# Fitting a nanobody to Redoxin

This site on Redoxin poses a mixed chemical problem: aromatic and aliphatic side chains lie among charges and exposed backbone. A binder has to cover greasy surface while finding partners for the polar groups it shields from water.

Target sequence: MSSLFRRNATKASRTPQTSKAPQTPTAPQDRHVTLIRKPGCHLCDDAQAVIEKVCGDLGVPWEKKDITQDPQLHDQYWEQIPVVLVDGEQHTFWRVNEERLRKALTE

Starting nanobody: QLQLVESGGGLVQAGGSMRLSCAASGTISNYYMGWHRQAPGKQRELVAKIFYTNTDYDDSVKGRFTISRDNTKNTVYLQMNSLKVEDTAVYYCAAKLPTPGAKNYWGQGTQVTVSS

In silico complex, binder last:
Amino acid sequence: MSSLFRRNATKASRTPQTSKAPQTPTAPQDRHVTLIRKPGCHLCDDAQAVIEKVCGDLGVPWEKKDITQDPQLHDQYWEQIPVVLVDGEQHTFWRVNEERLRKALTE
Amino acid sequence: QLQLVESGGGLVQAGGSMRLSCAASGTISNYYMGWHRQAPGKQRELVAKIFYTNTDYDDSVKGRFTISRDNTKNTVYLQMNSLKVEDTAVYYCAAKLPTPGAKNYWGQGTQVTVSS
């Protein structure tokens, strides 16, 4: 069984519950953009348009989260929305620069 | 500990105007300041926010409400014009430093009731 060594060593030492240390994946499908927003927010609409364009061009998956549906998100982000996360880390807030977002996703 | 006290709420006819005030116990010049509201059976929602001279509004109040601040008085205002029955809510003032994970400071709220 070629996996015996792997099963013992990798499972014990590779328990990936450790820190969320930043790993910048190279493949677009391994990257992720999150837009934290609310309804009725023009800045959020502007940010979403940039994300749709950049992520569409690069093939990067993205999602939006509505702070009005989650009181903890509301308390955490109300002052900064829209907030853009790249791979779970805050990239920018209020305004999104297209070139900076492309760099974050390709470098 | 920053403390916030709202005032200025009450009963007003639809189409009327009202100004809310939020007095802070200390310097607010470097805080994000916001007005939120909560109607019965709804979650609290952001109505307006201000940081330095940058303001932003919920679409439902844009053109009718104005947030402003007077840093010399440590006070934030919400001028509400062309009030609608749908604006009826408890209005809360909030403050937060621009540091990740910073604490929210909330006032006790002031009731605004808009009658037709």

All structures and outcomes here are computed rather than measured, with each swap's effect inferred from a predicted interface. Each trial alters the template, meaning the best binder so far. Numbering runs sequentially along each chain, not by an antibody scheme, and residues belong to the binder unless marked as the target's.

## Trial 1: D58N and A95M

What happens when CDR2's Asp58 becomes asparagine and CDR3's Ala95 becomes methionine?

Result: The predicted effect is negative. Asp58 forms a salt bridge with target Lys38, while Ala95 only grazes target Trp78. The variant cannot be placed reliably; lost charge pairing is plausible, but neither swap is isolated.

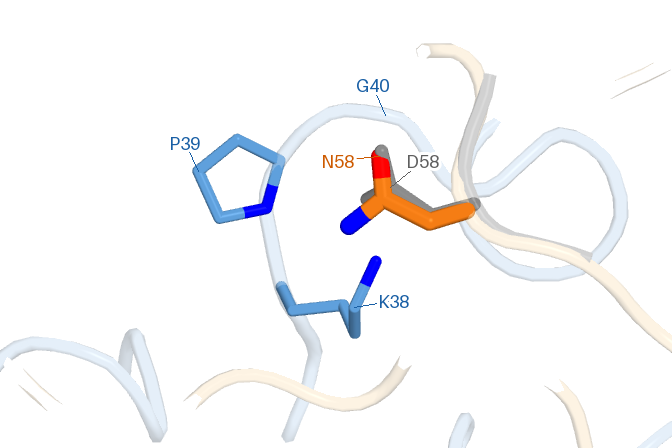
D58N overlaid on the earlier pose, with the old side chain gray, the new one orange, and target Lys38, Pro39 and Gly40 blue. Each close-up shows one of several predicted models, with close polar atoms joined by dashes; a bond that most other predictions lack is treated as absent in the text.

## Trial 2: K96R and A102G

How does CDR3 respond to arginine at 96 and glycine at 102?

Result: The pair underperforms in silico. Lys96 salt-bridges target Glu79 and hydrogen-bonds to the backbone of target Asp75 and Gln76; Ala102 has no consistent partner. Arginine keeps the charge, but the new binding geometry is too uncertain to explain the decline.

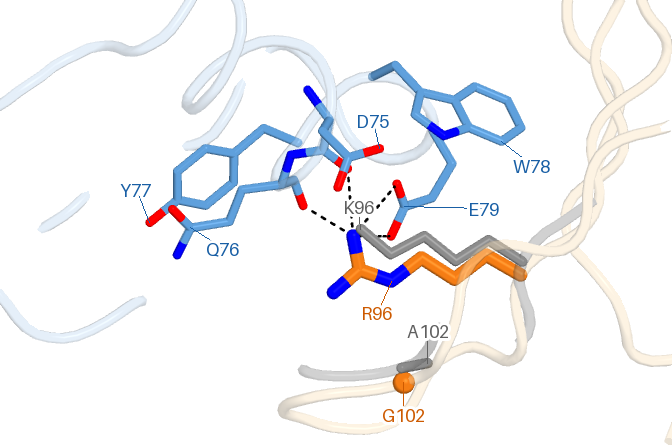
K96R and A102G, with target Asp75 through Glu79.

## Trial 3: Y32F and N104T

What follows from removing Tyr32's hydroxyl in CDR1 and placing threonine at 104 in CDR3?

Result: The predicted effect is strongly positive, and this becomes the template. Tyr32 rests against target Glu79, whereas Phe32 also reaches target Gln80, Phe93 and Trp94. Thr104 drops Asn104's hydrogen bond to the backbone of target Asp75, keeps the one to target Trp78, and packs against that residue. Less polar side chains may suit these aromatic surroundings, though the credit cannot be divided.

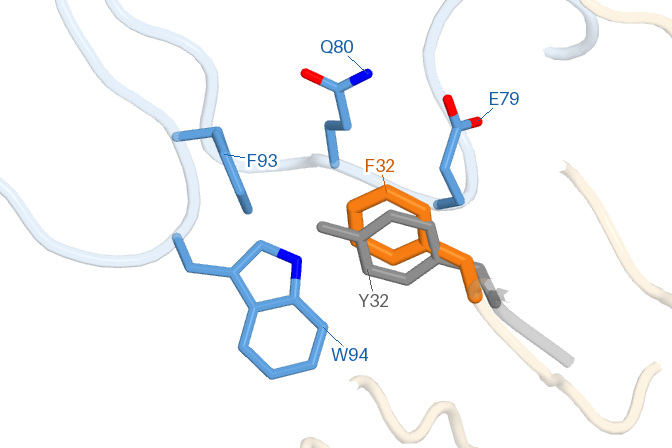
Y32F, with target Glu79, Gln80, Phe93 and Trp94.

## Trial 4: D58N

What does asparagine at 58 do on its own?

Result: It underperforms by a wide margin in silico. The salt bridge to target Lys38 becomes a hydrogen bond. Since asparagine nearly matches aspartate in shape, the negative charge is probably what matters.

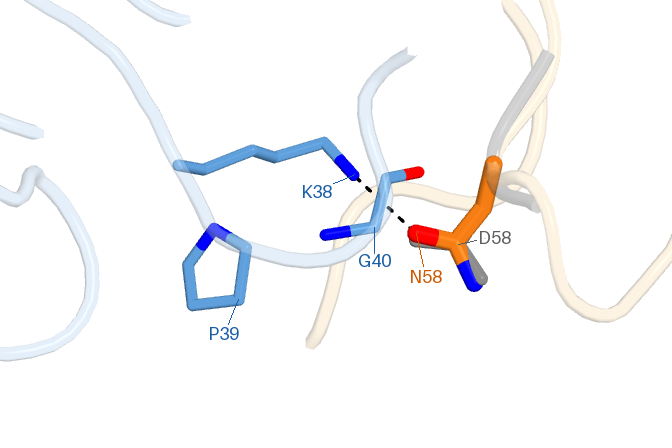
D58N, with target Lys38, Pro39 and Gly40.

## Trial 5: N54Y

How does tyrosine fare in place of CDR2's Asn54?

Result: The swap has a negative predicted effect. Both side chains lie against target Trp94, so the ring gains no new partner. The contacts do not explain the loss.

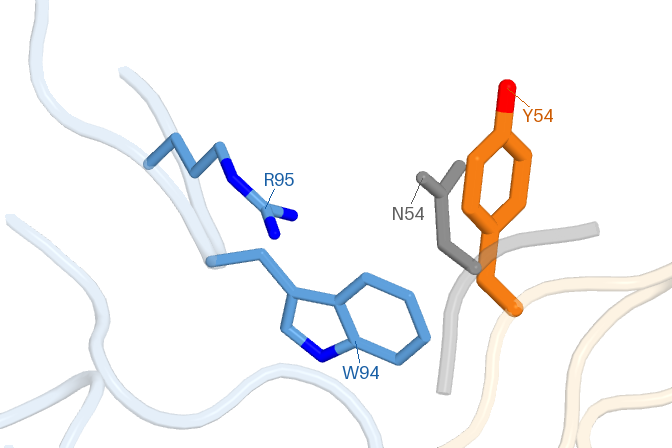
N54Y, with target Trp94 and Arg95.

## Trial 6: D58P and T104Q

What comes of proline at 58 together with glutamine at 104?

Result: The predicted effect is strongly negative, and no dependable complex emerges. Proline cannot reproduce Asp58's salt bridge to target Lys38, and glutamine may fit target Trp78 less neatly than the compact threonine. Either could contribute.

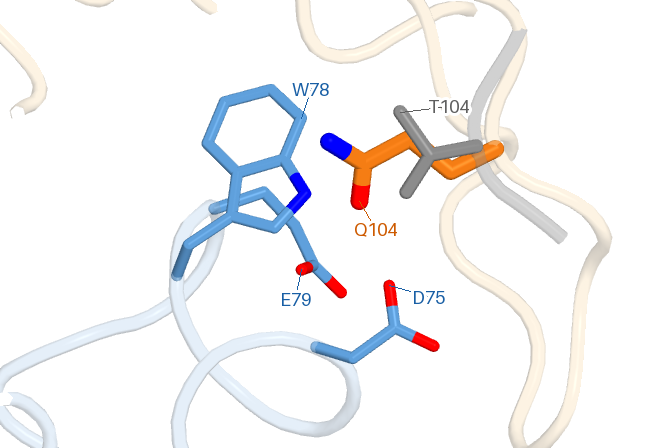
T104Q overlaid on the earlier pose, with target Asp75, Trp78 and Glu79.

## Trial 7: K96R and K103E

What if arginine at 96 accompanies a charge reversal at CDR3's Lys103?

Result: This variant underperforms in silico. Arg96 keeps the salt bridge to target Glu79 and the backbone bond to target Asp75, but loses lysine's contacts with target Gln76 and Trp78. Position 103 makes no lasting contact either way. Lysine may fit better at 96, although arginine is not tested alone.

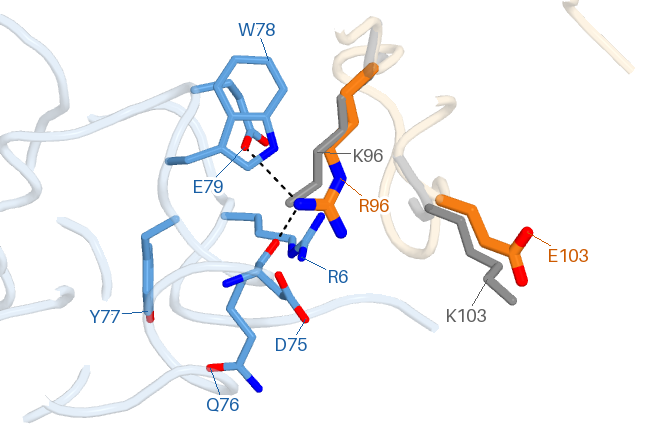
K96R and K103E, with target Arg6 and Asp75 through Glu79.

## Trial 8: D56W

What does tryptophan do in place of CDR2's Asp56?

Result: Its predicted effect is large and negative. Asp56 sits against target Leu43, which might seem to invite a hydrophobic partner. The indole may be too bulky, but the variant's placement is too uncertain to tell.

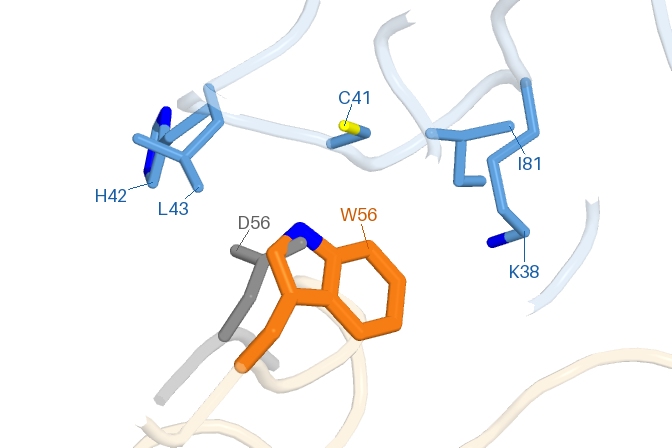
D56W, with target Lys38, Cys41, His42, Leu43 and Ile81.

## Trial 9: A94F

How does enlarging CDR3's Ala94 to phenylalanine play out?

Result: The design heavily underperforms in silico. Alanine's methyl group meets target Trp78, and a phenyl ring may overfill that space. No trustworthy pose is available to confirm this.

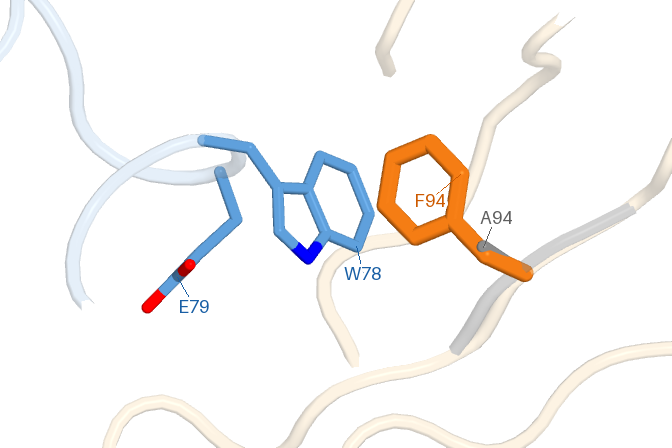
A94F overlaid on the earlier pose, with target Trp78 and Glu79.

## Trial 10: K49H

What happens when histidine replaces CDR2's Lys49?

Result: The predicted effect is sharply negative. Lys49 lies along target Glu79 and Trp94 and hydrogen-bonds to the backbone of target Ile81. The variant's contacts are unresolved, but shorter, mostly neutral histidine probably lacks the necessary reach or charge.

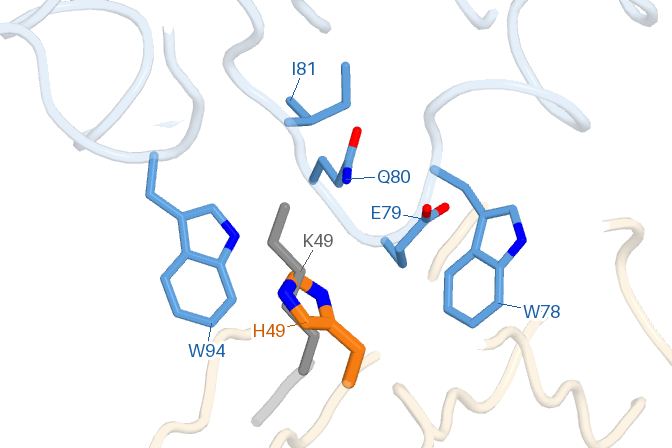
K49H, with target Trp78 through Ile81 and Trp94.

## Trial 11: D58G

What is the effect of trimming Asp58 to glycine?

Result: In silico, it greatly underperforms the template. The binder finds no reliable orientation. Glycine offers target Lys38 no charged partner, a likely weakness shared with asparagine and proline.

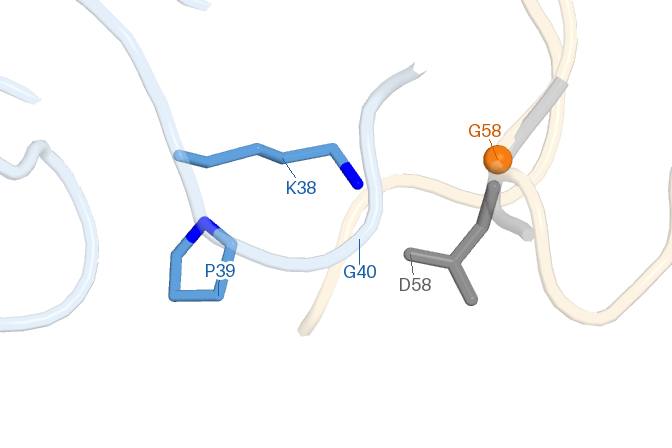
D58G, with target Lys38, Pro39 and Gly40.

## Trial 12: K49L

How does nonpolar leucine compare with lysine at 49?

Result: Leucine underperforms severely in silico. It contacts target Trp78, Glu79 and Trp94, but the bond to target Ile81 disappears. Phe32 also loses target Gln80 and Phe93, and Asp56 loses target Leu43. Lysine's long, amine-tipped chain thus appears to help seat the wider interface.

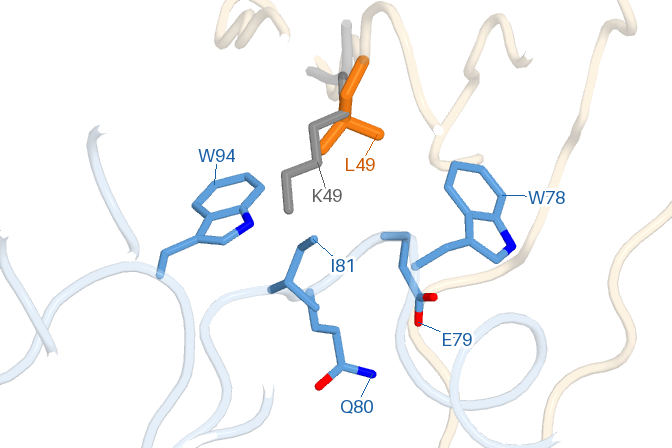
K49L, with target Trp78 through Ile81 and Trp94.

## Trial 13: G34V

What follows when CDR1's Gly34 becomes valine?

Result: The predicted effect is strongly negative. Gly34 just brushes target Trp78 and may leave room for its ring. Crowding by valine is only an inference, since the variant has no convincing pose.

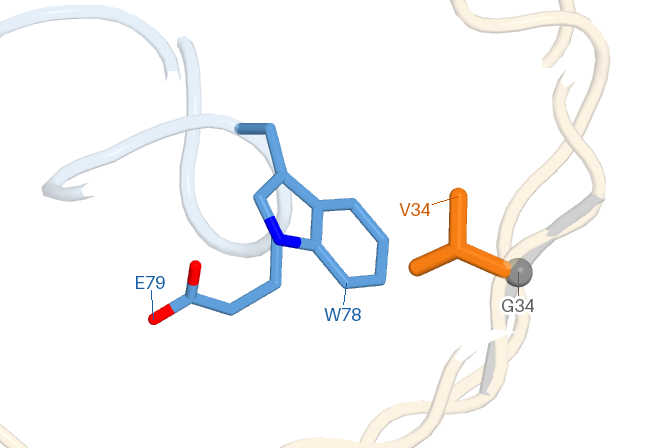
G34V overlaid on the earlier pose, with target Trp78 and Glu79.

## Trial 14: D56Q and Y57S

How do glutamine at 56 and serine at 57 fare together in CDR2?

Result: They underperform by a large margin in silico. Gln56 retains target Leu43 and adds target Trp94, while Ser57 gives up tyrosine's faint touch on target Gly40. Phe32 also loses target Gln80. An added contact does not guarantee improvement, and neither swap can be singled out.

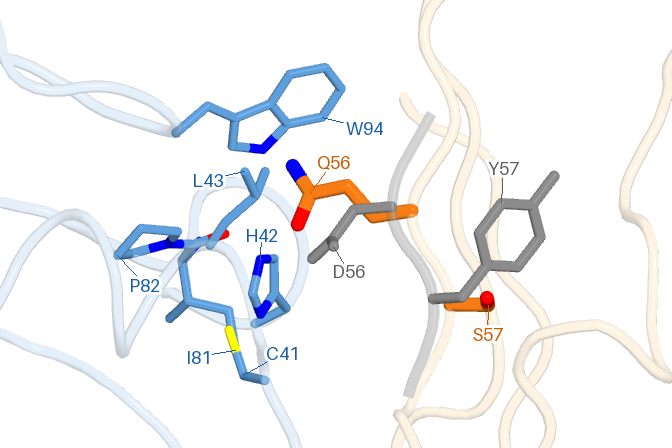
D56Q and Y57S, with target residues including His42, Leu43 and Trp94.

## Trial 15: P98N

What does exchanging CDR3's Pro98 for asparagine do?

Result: The variant outperforms the template in silico and replaces it. Proline has no regular partner, whereas Asn98 hydrogen-bonds to target Gln80. That bond plausibly explains the gain, though releasing proline's backbone constraint may also help.

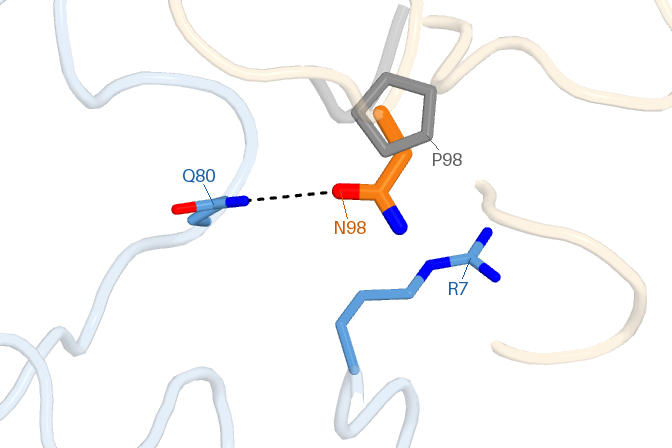
P98N, with the old binder overlaid on the new pose beside target Arg7 and Gln80.

## Trial 16: G34T

How does polar threonine fare at position 34?

Result: The predicted effect is large and negative. Glycine lightly touches target Trp78; threonine's contacts cannot be assigned with confidence. Threonine and valine are both branched, suggesting that bulk matters more here than polarity.

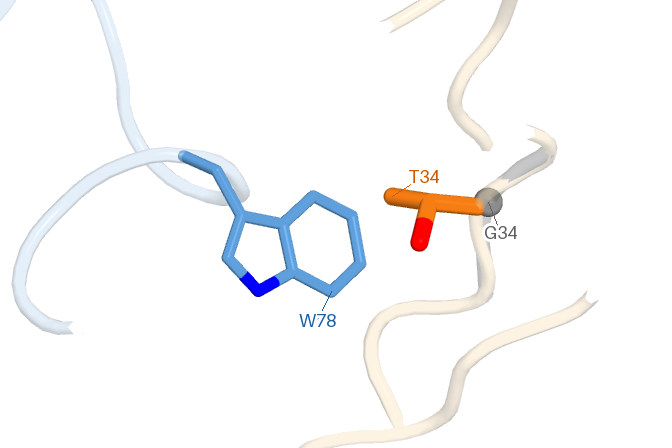
G34T overlaid on the earlier pose, with target Trp78.

## Trial 17: T53F and A94I

What comes of phenylalanine at CDR2's position 53 with isoleucine at 94?

Result: The combination greatly underperforms in silico. Neither residue at 53 engages the target steadily. Ile94 meets target Trp78 as alanine does, and framework His36 gains a hydrogen bond to target His74. These contacts leave the loss unexplained, though excess bulk at 94 would agree with A94F.

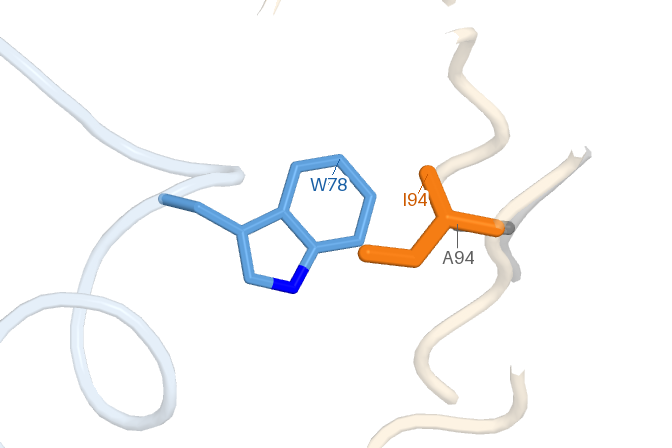
A94I, with target Trp78.

## The resulting design

The best design comes from trial 15, carries Y32F, P98N and N104T, and far outperforms the start in silico, with a confidently predicted interface.

Final sequence: QLQLVESGGGLVQAGGSMRLSCAASGTISNYFMGWHRQAPGKQRELVAKIFYTNTDYDDSVKGRFTISRDNTKNTVYLQMNSLKVEDTAVYYCAAKLNTPGAKTYWGQGTQVTVSS

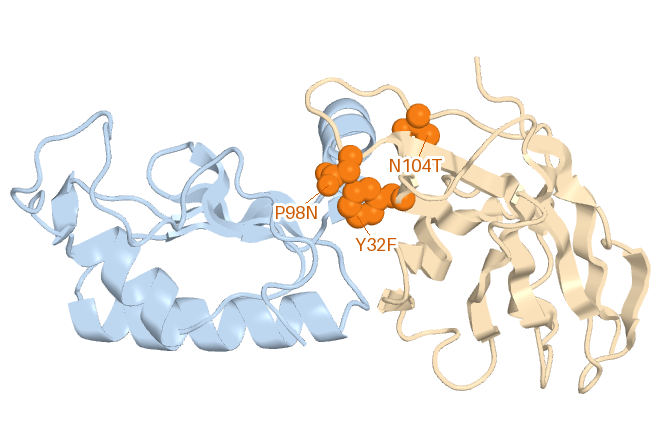
The final complex, with the target pale blue, the binder pale orange, and side chains that differ from the start as orange spheres.

## What Redoxin wants from a binder

The predictions favor a negative charge at 58, facing target Lys38, and lysine at 49, reaching the backbone of target Ile81. Lys96 pairs with target Glu79 and seems preferable to arginine, while Asn98 supplies a polar partner for target Gln80.

Near the target's aromatic residues, they favor Phe32 and Thr104 as a pair, with small Gly34 and Ala94 beside target Trp78. Framework His36 and Leu46 also cover that ring, and Asp59 and Lys62 meet target Gly40 and His42 respectively, though no swap tests these positions.

The predictions argue against neutralizing 58, shortening 49, or adding bulk at 34 and 94. They also discourage large rings at 54 and 56, even though hydrophobic target residues lie next to both.